The binder covers a helical surface of a DUF1484 family protein from Cupriavidus, where a charged patch of aspartate, glutamate and arginine adjoins a largely hydrophobic stretch. All structures and binding effects described here are computed predictions, and none has been measured.

The target sequence is: MTTIDEMTNECLQQVRAGIDGVLVLLDHESERSEGCFSALCLLGMVKAQLDGLLAERERMLQRLVGVTGQSSSHHSAGNLA

The binder is an antibody Fv, numbered sequentially along each chain, and it starts as: VH: QVQLQESGPGLVKPSETLSLTCTVSGFGFDTIYIHWVRQAPGKGLEWLGVIDDDGNPDYNTPFTSRLTISVDTSKNQFSLKLSSVTAADTAVYYCARQEGTALAHWGQGTLVTVSS VL: EIVLTQSPDFQSVTPKEKVTITCRASQSVLFILHWYQQKPDQSPKLLIKHATDLMSGIPSRFSGSGSGTDFTLTINSLEAEDAATYYCQQFRSKPYTFGQGTKLEIK

Predicted starting complex, target first:
Amino acid sequence: MTTIDEMTNECLQQVRAGIDGVLVLLDHESERSEGCFSALCLLGMVKAQLDGLLAERERMLQRLVGVTGQSSSHHSAGNLA
Amino acid sequence: QVQLQESGPGLVKPSETLSLTCTVSGFGFDTIYIHWVRQAPGKGLEWLGVIDDDGNPDYNTPFTSRLTISVDTSKNQFSLKLSSVTAADTAVYYCARQEGTALAHWGQGTLVTVSS
Amino acid sequence: EIVLTQSPDFQSVTPKEKVTITCRASQSVLFILHWYQQKPDQSPKLLIKHATDLMSGIPSRFSGSGSGTDFTLTINSLEAEDAATYYCQQFRSKPYTFGQGTKLEIK
């Protein structure tokens, strides 16, 4: 695995963490806002797609590391929903 | 720390009105959504309805003609009234506070038996 | 109205086994699906919010997965204290419905 691949993974994890933070805020505000509830549902669907892509990317990177005999970092992959 | 406590008579006669109170404490002045859920003996959970702190209720469809959920903000009390009860209304009745989009805080429940 | 169907209705399990409980919705609830645990003579307790989010204080042997119409609650290495009835609940739209429940007993 190259340093570029490690930097890309870190960036993608930061994006995921940012979306998770917004989902927490939207969940809290959804008590009294239909608009926030709609946003929660939409962003949650975006997050599910992102988690799926990150899991697929991790599986592909593991396959390449297995072929080259090197192991990449196995940071937590979100469950695909 | 949010606490909920159901209270009311444990025995109600058929055809009469079941009346319960949920007293909520341990919170600031934030908006409060209180749900009512019941559970017949040996059965599952049944959502009855919800009310916000402005007194706007929503009811589960089978109960729209018999159920009244209300709030007294001066006492932090939420009330449930179910009219024309039968033995099928025998259940443990819970109040629960909504936190975000989930029911995170539940009272201990109170058993109401409908019997002659 | 969104109907939630759990499977199985009842399961007798040995400690340390992996347990899987499913919940199927009659229409999509996106990820707005919660899991509750209810022990005998106790109130329901929220375990998992939004299909996958473990509530504070809940042991890590509990996990949730799924979205849309198909959801799973998993208990890895069952403990004796996990004997309870488990309910899924959708909060996507009113009326907010529960599954019929899954009772777990210890062998």
């Amino acid at each position: 695995m190259t340093t570029i691949d490690e930097m890309t993974n870190e960036c993608l994890q930061q994006v995921r963490a940012g979306i998770d933070g917004v989902l927490v805020l939207l969940d809290h505000e959804s008590e009294r806002s239909e608009g926030c509830f709609s946003a929660l549902c939409l962003l949650g669907m975006v997050k599910a797609q992102l988690d799926g892509l990150l899991a697929e990317r991790e599986r592909m990177l593991q396959r390449l590391v297995g072929v080259t005999g090197q192991s990449s970092s196995h940071h937590s992959a979100g469950n695909l929903a | 720390q949010v606490q909920l406590q159901e209270s009311g008579p444990g025995l109600v006669k058929p055809s009469e009105t079941l009346s319960l109170t949920c007293t909520v404490s341990g919170f600031g002045f934030d908006t409060i959504y209180i749900h009512w859920v019941r559970q017949a003996p040996g059965k599952g959970l049944e959502w009855l309805g919800v009310i916000d702190d402005d007194g706007n209720p929503d009811y589960n469809t089978p109960f729209t003609s018999r159920l009244t959920i209300s709030v007294d903000t001066s006492k932090n009390q939420f009330s449930l009234k179910l009219s024309s009860v039968t033995a099928a209304d025998t259940a443990v009745y819970y109040c629960a506070r909504q936190e975000g989009t989930a029911l995170a805080h539940w009272g201990q429940g109170t058993l109401v038996t409908v019997s002659s | 109205e969104i109907v939630l169907t759990q499977s199985p209705d009842f399961q007798s399990v040995t400690p340390k086994e992996k347990v899987t409980i499913t919940c199927r919705a009659s229409q999509s609830v996106l990820f707005i699906l919660h899991w509750y645990q209810q022990k005998p003579d106790q109130s329901p307790k929220l375990l998992i919010k939004h299909a996958t989010d473990l509530m504070s204080g809940i042991p890590s042997r509990f996990s949730g997965s799924g979205s849309g119409t198909d959801f799973t609650l998993t208990i890895n290495s069952l403990e004796a204290e996990d004997a309870a009835t488990y309910y899924c609940q959708q909060f996507r739209s009113k009326p907010y419905t529960f599954g019929q429940g899954t009772k777990l007993e210890i062998k």

On the charged side, the target's Asp27 forms hydrogen bonds with heavy-chain Thr101 and light-chain His50, and a salt bridge with light-chain Lys49. The target's Glu31 is hydrogen-bonded to heavy-chain Tyr33 and Gly100. Light-chain Leu30, Phe31 and Ile32 lie over the hydrophobic stretch. Each mutant is compared with the working design, meaning the best design so far.

Light-chain L30F, in CDR-L1, is predicted to be harmless. Phenylalanine covers the target's Cys41 and Met45 just as leucine does, and light-chain Ile32 gains contact with the target's Leu40. Either hydrophobic side chain seems to suit these sulfur-containing residues, and the working design keeps leucine.

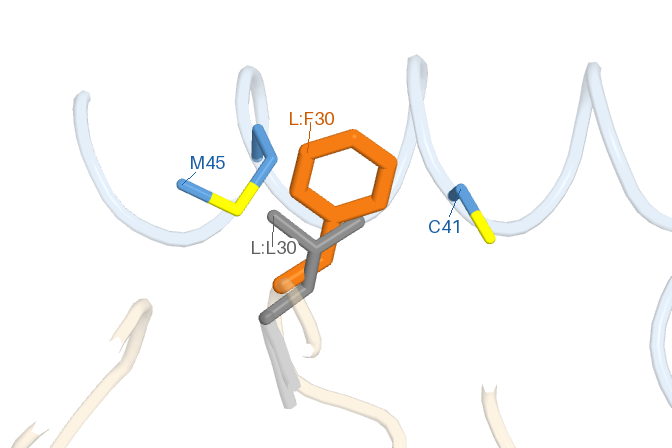
Light-chain L30F is shown with the target's Cys41 and Met45, with the old side chain gray, the new one orange and target residues blue. These views use one predicted model apiece and draw its polar contacts as dashes; the text follows the consensus of the predictions, so the two can differ.

Heavy-chain G100K, in CDR-H3, is predicted to impair binding. The glycine backbone hydrogen-bonds to the target's Glu31, whereas the lysine mutant cannot be placed reliably on the target. A positive charge looks attractive beside an acidic patch, but the loop may lack room for a side chain. Glycine stays.

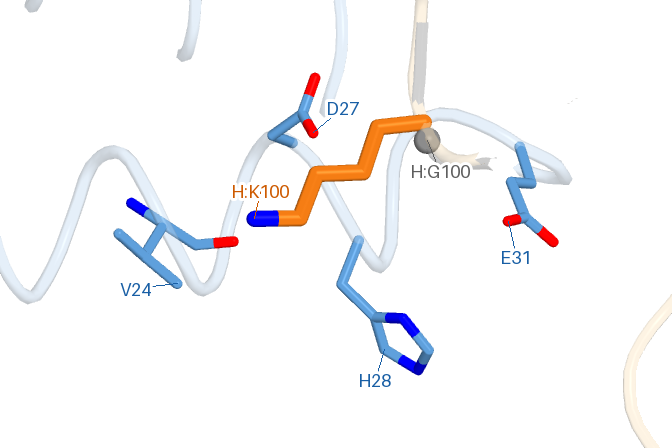
Heavy-chain G100K is laid onto the earlier design's pose, beside the target's Val24, Asp27, His28 and Glu31.

Shortening a CDR-L1 side chain with light-chain I32V is predicted to leave binding about the same. Isoleucine rests against the target's Phe37 and Cys41, while valine retains only Phe37. A new contact between light-chain Ser67 and the target's Met45 may offset the loss. The mutation is not carried forward.

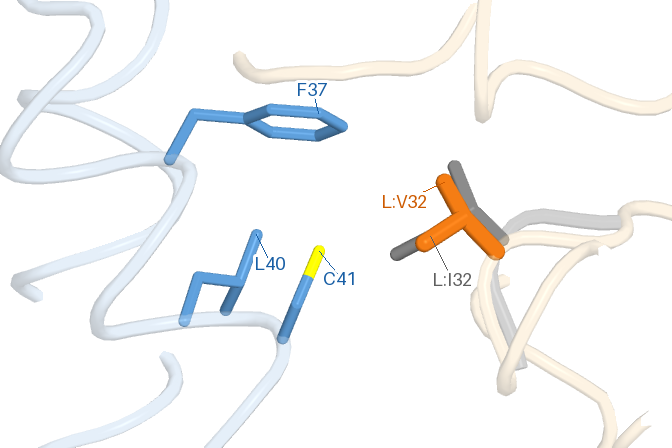
Light-chain I32V is shown with the target's Phe37, Leu40 and Cys41.

In CDR-H3, heavy-chain T101A is predicted to be harmful. Threonine hydrogen-bonds to the target's Asp27 through both backbone and side chain, and it also leans on Phe37. With alanine, no dependable binding arrangement emerges, plausibly because the hydroxyl and some packing surface are gone. Threonine is retained.

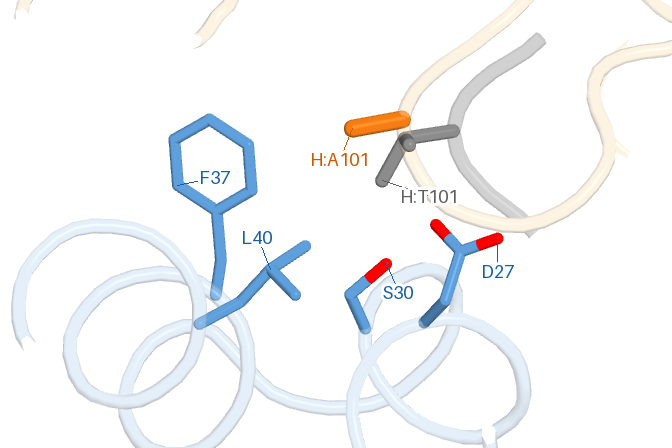
Heavy-chain T101A appears with the target's Asp27, Ser30, Phe37 and Leu40.

Heavy-chain R97K, at the base of CDR-H3, is predicted to be harmless. Arginine only grazes the target's Glu31, and lysine makes no lasting contact. The exchange preserves the charge and gives up little at the interface, which probably explains the tolerance. The working design is unchanged.

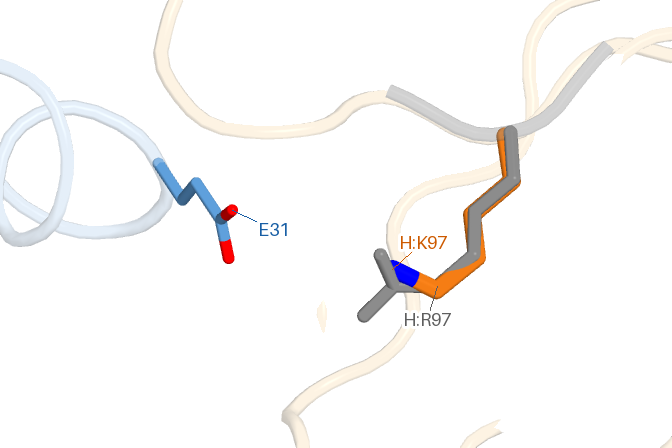
Heavy-chain R97K is shown with the target's Glu31.

At the next position, heavy-chain Q98Y is predicted to impair binding. Glutamine has only marginal contact with the target's Glu31, yet tyrosine leaves the position of the antibody uncertain. So slight a contact does not explain the result, although a bulky ring might disturb the shape of CDR-H3. Glutamine stays.

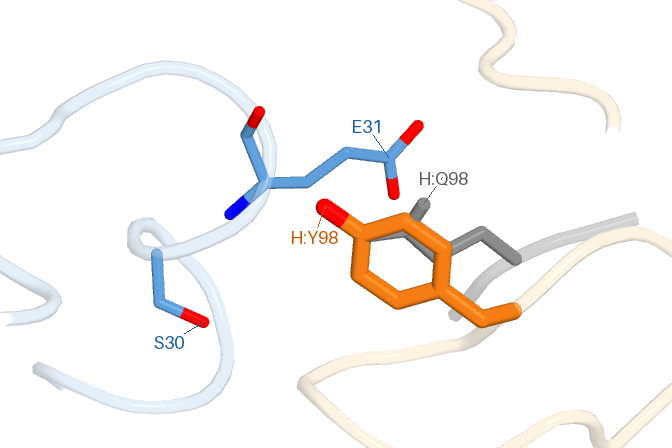
Heavy-chain Q98Y appears with the target's Ser30 and Glu31.

For heavy-chain T31S, in CDR-H1, the predicted effect is neutral. Threonine brushes the target's Glu31 and Arg32, and serine brushes only Arg32. The missing methyl group seems to matter little at this edge of the interface, and the working design keeps threonine.

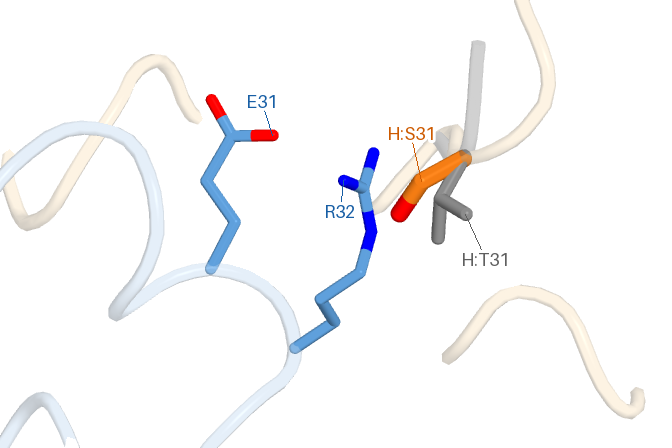
Heavy-chain T31S is shown with the target's Glu31 and Arg32.

Light-chain R92Y, in CDR-L3, is predicted to improve binding. Arginine scarcely reaches the target's Phe37, whereas tyrosine settles against both Phe37 and Cys41. An aromatic ring probably suits this nonpolar surface better than a flexible, charged side chain, which is costly to remove from water. This mutant becomes the working design.

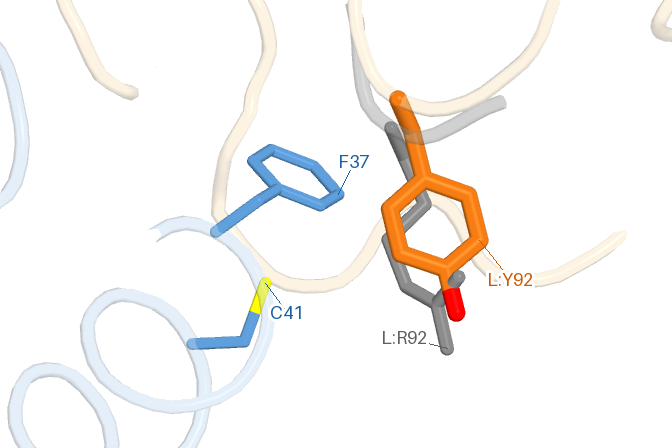
Light-chain R92Y appears with the target's Phe37 and Cys41.

Back in CDR-H3, heavy-chain G100N is predicted to be very harmful and is set aside. Glycine offers a backbone hydrogen bond to the target's Glu31, but the asparagine mutant yields no trustworthy model of the complex. Since both a long charged residue and a smaller neutral one fare badly, the likely requirement is glycine's small size or its backbone freedom.

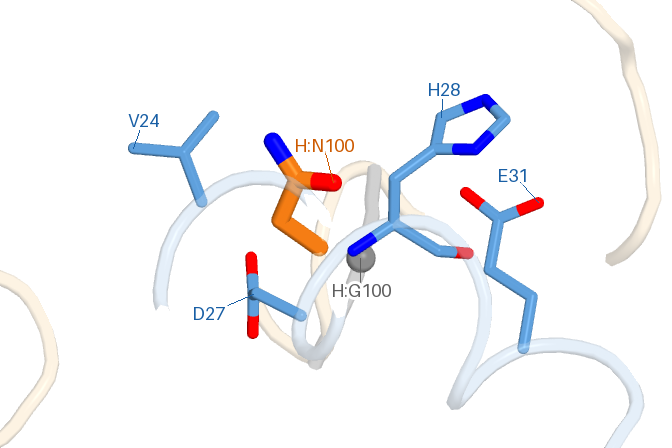
Heavy-chain G100N is laid onto the earlier design's pose, beside the target's Val24, Asp27, His28 and Glu31.

Light-chain F91I, in CDR-L3, is predicted to impair binding severely. Phenylalanine makes only glancing contact with the target's Phe37, yet with isoleucine the binding geometry becomes uncertain. Direct contacts cannot account for so large an effect. The ring may support the neighboring loops, and it stays in the working design.

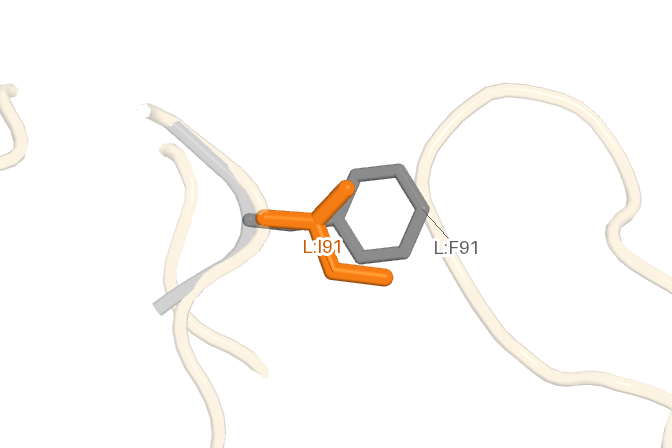
Light-chain F91I is shown with no target residue close enough to be drawn.

Removing a charge from CDR-H3 with heavy-chain E99L is predicted to be harmless. Glutamate and leucine both merely skim the target's Asp27 and Glu31. Taking an acid away from an acidic patch can relieve repulsion, but this side chain may be too loosely engaged for that to matter. Glutamate is retained.

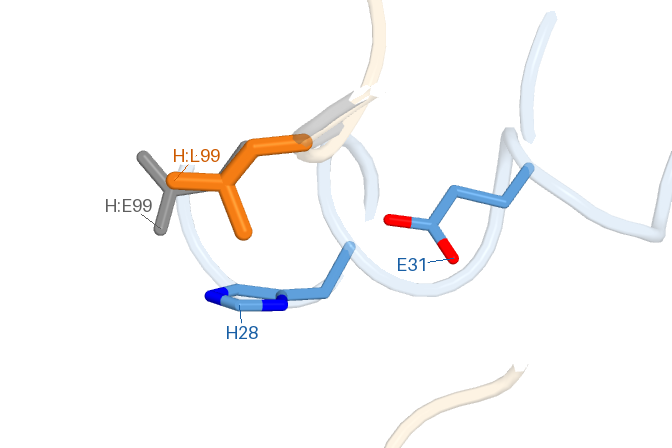
Heavy-chain E99L appears with the target's His28 and Glu31.

Heavy-chain Y33I, in CDR-H1, is predicted to be helpful. Tyrosine lies against the target's Glu31 and hydrogen-bonds to its backbone. Isoleucine keeps the packing without that bond, and a hydrogen bond between heavy-chain Thr31 and the target's Arg32 also disappears. These contacts do not explain the gain, which shows that hydrogen bonds alone are an unreliable guide. Ile33 joins light-chain Tyr92 in the working design.

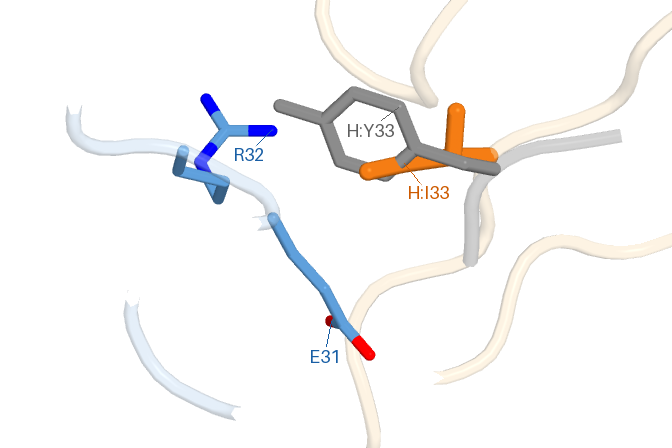
Heavy-chain Y33I is shown with the target's Glu31 and Arg32.

In CDR-H3, heavy-chain T101H is predicted to impair binding greatly. Histidine preserves the backbone hydrogen bond to the target's Asp27 and the contact with Phe37, and it adds packing and a hydrogen bond at Ser30. However, the side-chain bond to Asp27 is lost, and the new contacts apparently cannot replace it. Threonine stays.

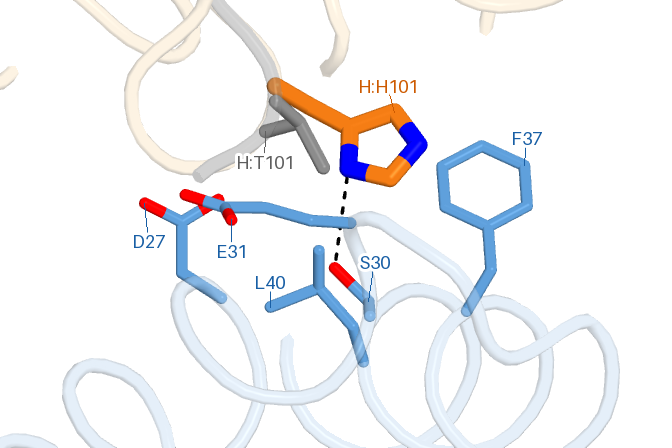
Heavy-chain T101H appears with the target's Asp27, Ser30, Glu31, Phe37 and Leu40.

At the same position, heavy-chain T101L is predicted to be harmful. Leucine keeps the backbone bond to the target's Asp27 and touches Ser30, Phe37 and Leu40, while light-chain Ile32 loses contact with the target's Cys41. Alanine, histidine and leucine all lack threonine's hydroxyl, which suggests that its bond to Asp27 is worth more than extra packing. The working design is unchanged.

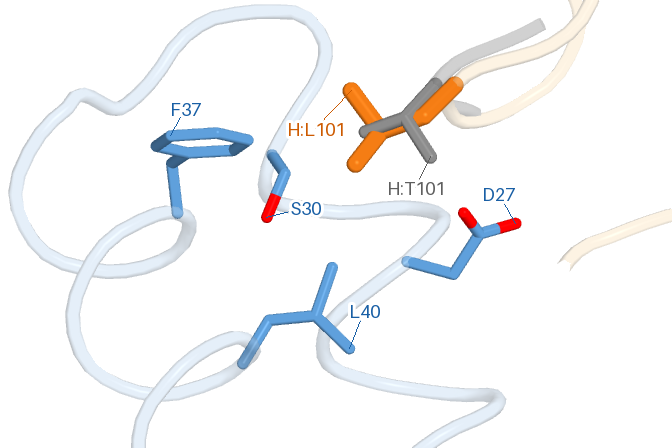
Heavy-chain T101L is shown with the target's Asp27, Ser30, Phe37 and Leu40.

Light-chain L30F and F31I, made together in CDR-L1, are predicted to improve binding. Phe30 keeps leucine's contacts with the target's Cys41 and Met45. Ile31 touches only the target's Gly44, where the former ring also reached Leu40 and Cys41. Meanwhile, light-chain Ile32 and His50 gain contact with the target's Leu40, and light-chain Ser67 with Met45. Moving the ring along the loop may let the light chain seat better. L30F alone is neutral in an earlier background and F31I is not tested alone, so the credit belongs to the pair. Both are carried forward.

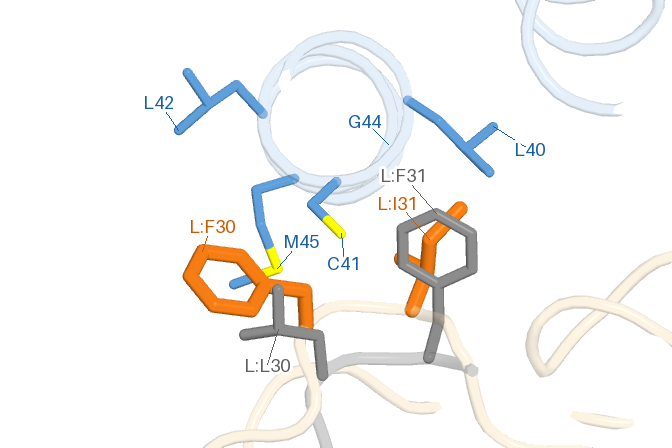
Light-chain L30F and F31I appear with the target's Leu40, Cys41, Leu42, Gly44 and Met45.

Heavy-chain D53Y, in CDR-H2, is predicted to be harmless. Neither aspartate nor tyrosine holds a persistent contact with the target, which probably explains why such a large chemical change has so little effect. Aspartate stays.

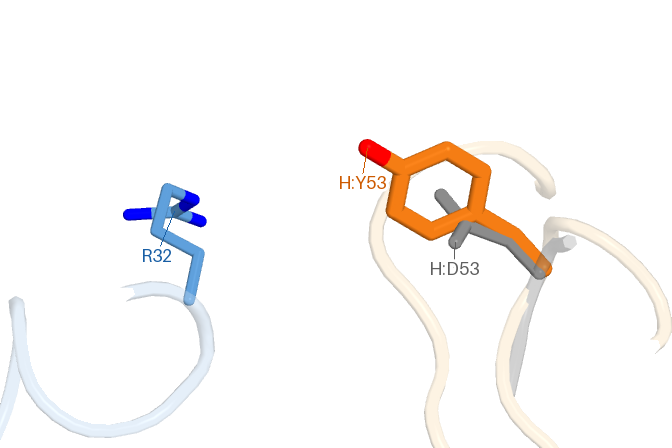
Heavy-chain D53Y is shown with the target's Arg32.

The best design overall carries heavy-chain Y33I and light-chain L30F, F31I and R92Y. It is predicted to bind far better than the starting design, and its interface is modelled with confidence.

Its sequence is: VH: QVQLQESGPGLVKPSETLSLTCTVSGFGFDTIIIHWVRQAPGKGLEWLGVIDDDGNPDYNTPFTSRLTISVDTSKNQFSLKLSSVTAADTAVYYCARQEGTALAHWGQGTLVTVSS VL: EIVLTQSPDFQSVTPKEKVTITCRASQSVFIILHWYQQKPDQSPKLLIKHATDLMSGIPSRFSGSGSGTDFTLTINSLEAEDAATYYCQQFYSKPYTFGQGTKLEIK

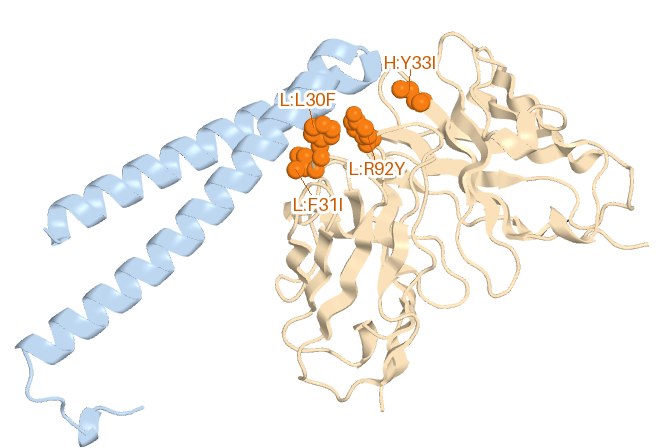
The whole final complex is shown with the target pale blue, the binder pale orange and the side chains that differ from the start as orange spheres.

On the charged side of this target, the predictions favor small, precisely placed CDR-H3 residues: glycine at heavy-chain 100, whose backbone bonds to the target's Glu31, and threonine at heavy-chain 101, whose backbone and hydroxyl bond to Asp27. Light-chain Lys49 and His50 also engage Asp27, though no mutant tests them. Isoleucine is preferred to tyrosine at heavy-chain 33, against the target's Glu31. Nearby, heavy-chain Thr31 hydrogen-bonds to the target's Arg32 in the final model, although serine is tolerated there in the starting design.

Over the hydrophobic stretch from the target's Phe37 to Met45, the predictions favor aromatic and branched nonpolar side chains: light-chain Phe30 paired with Ile31, isoleucine or valine at 32, and tyrosine at 92. They argue against adding a side chain at heavy-chain 100, removing the hydroxyl at heavy-chain 101, or placing tyrosine at heavy-chain 98 or isoleucine at light-chain 91. Those last two positions show that a residue can make little contact with the target and still matter to predicted binding.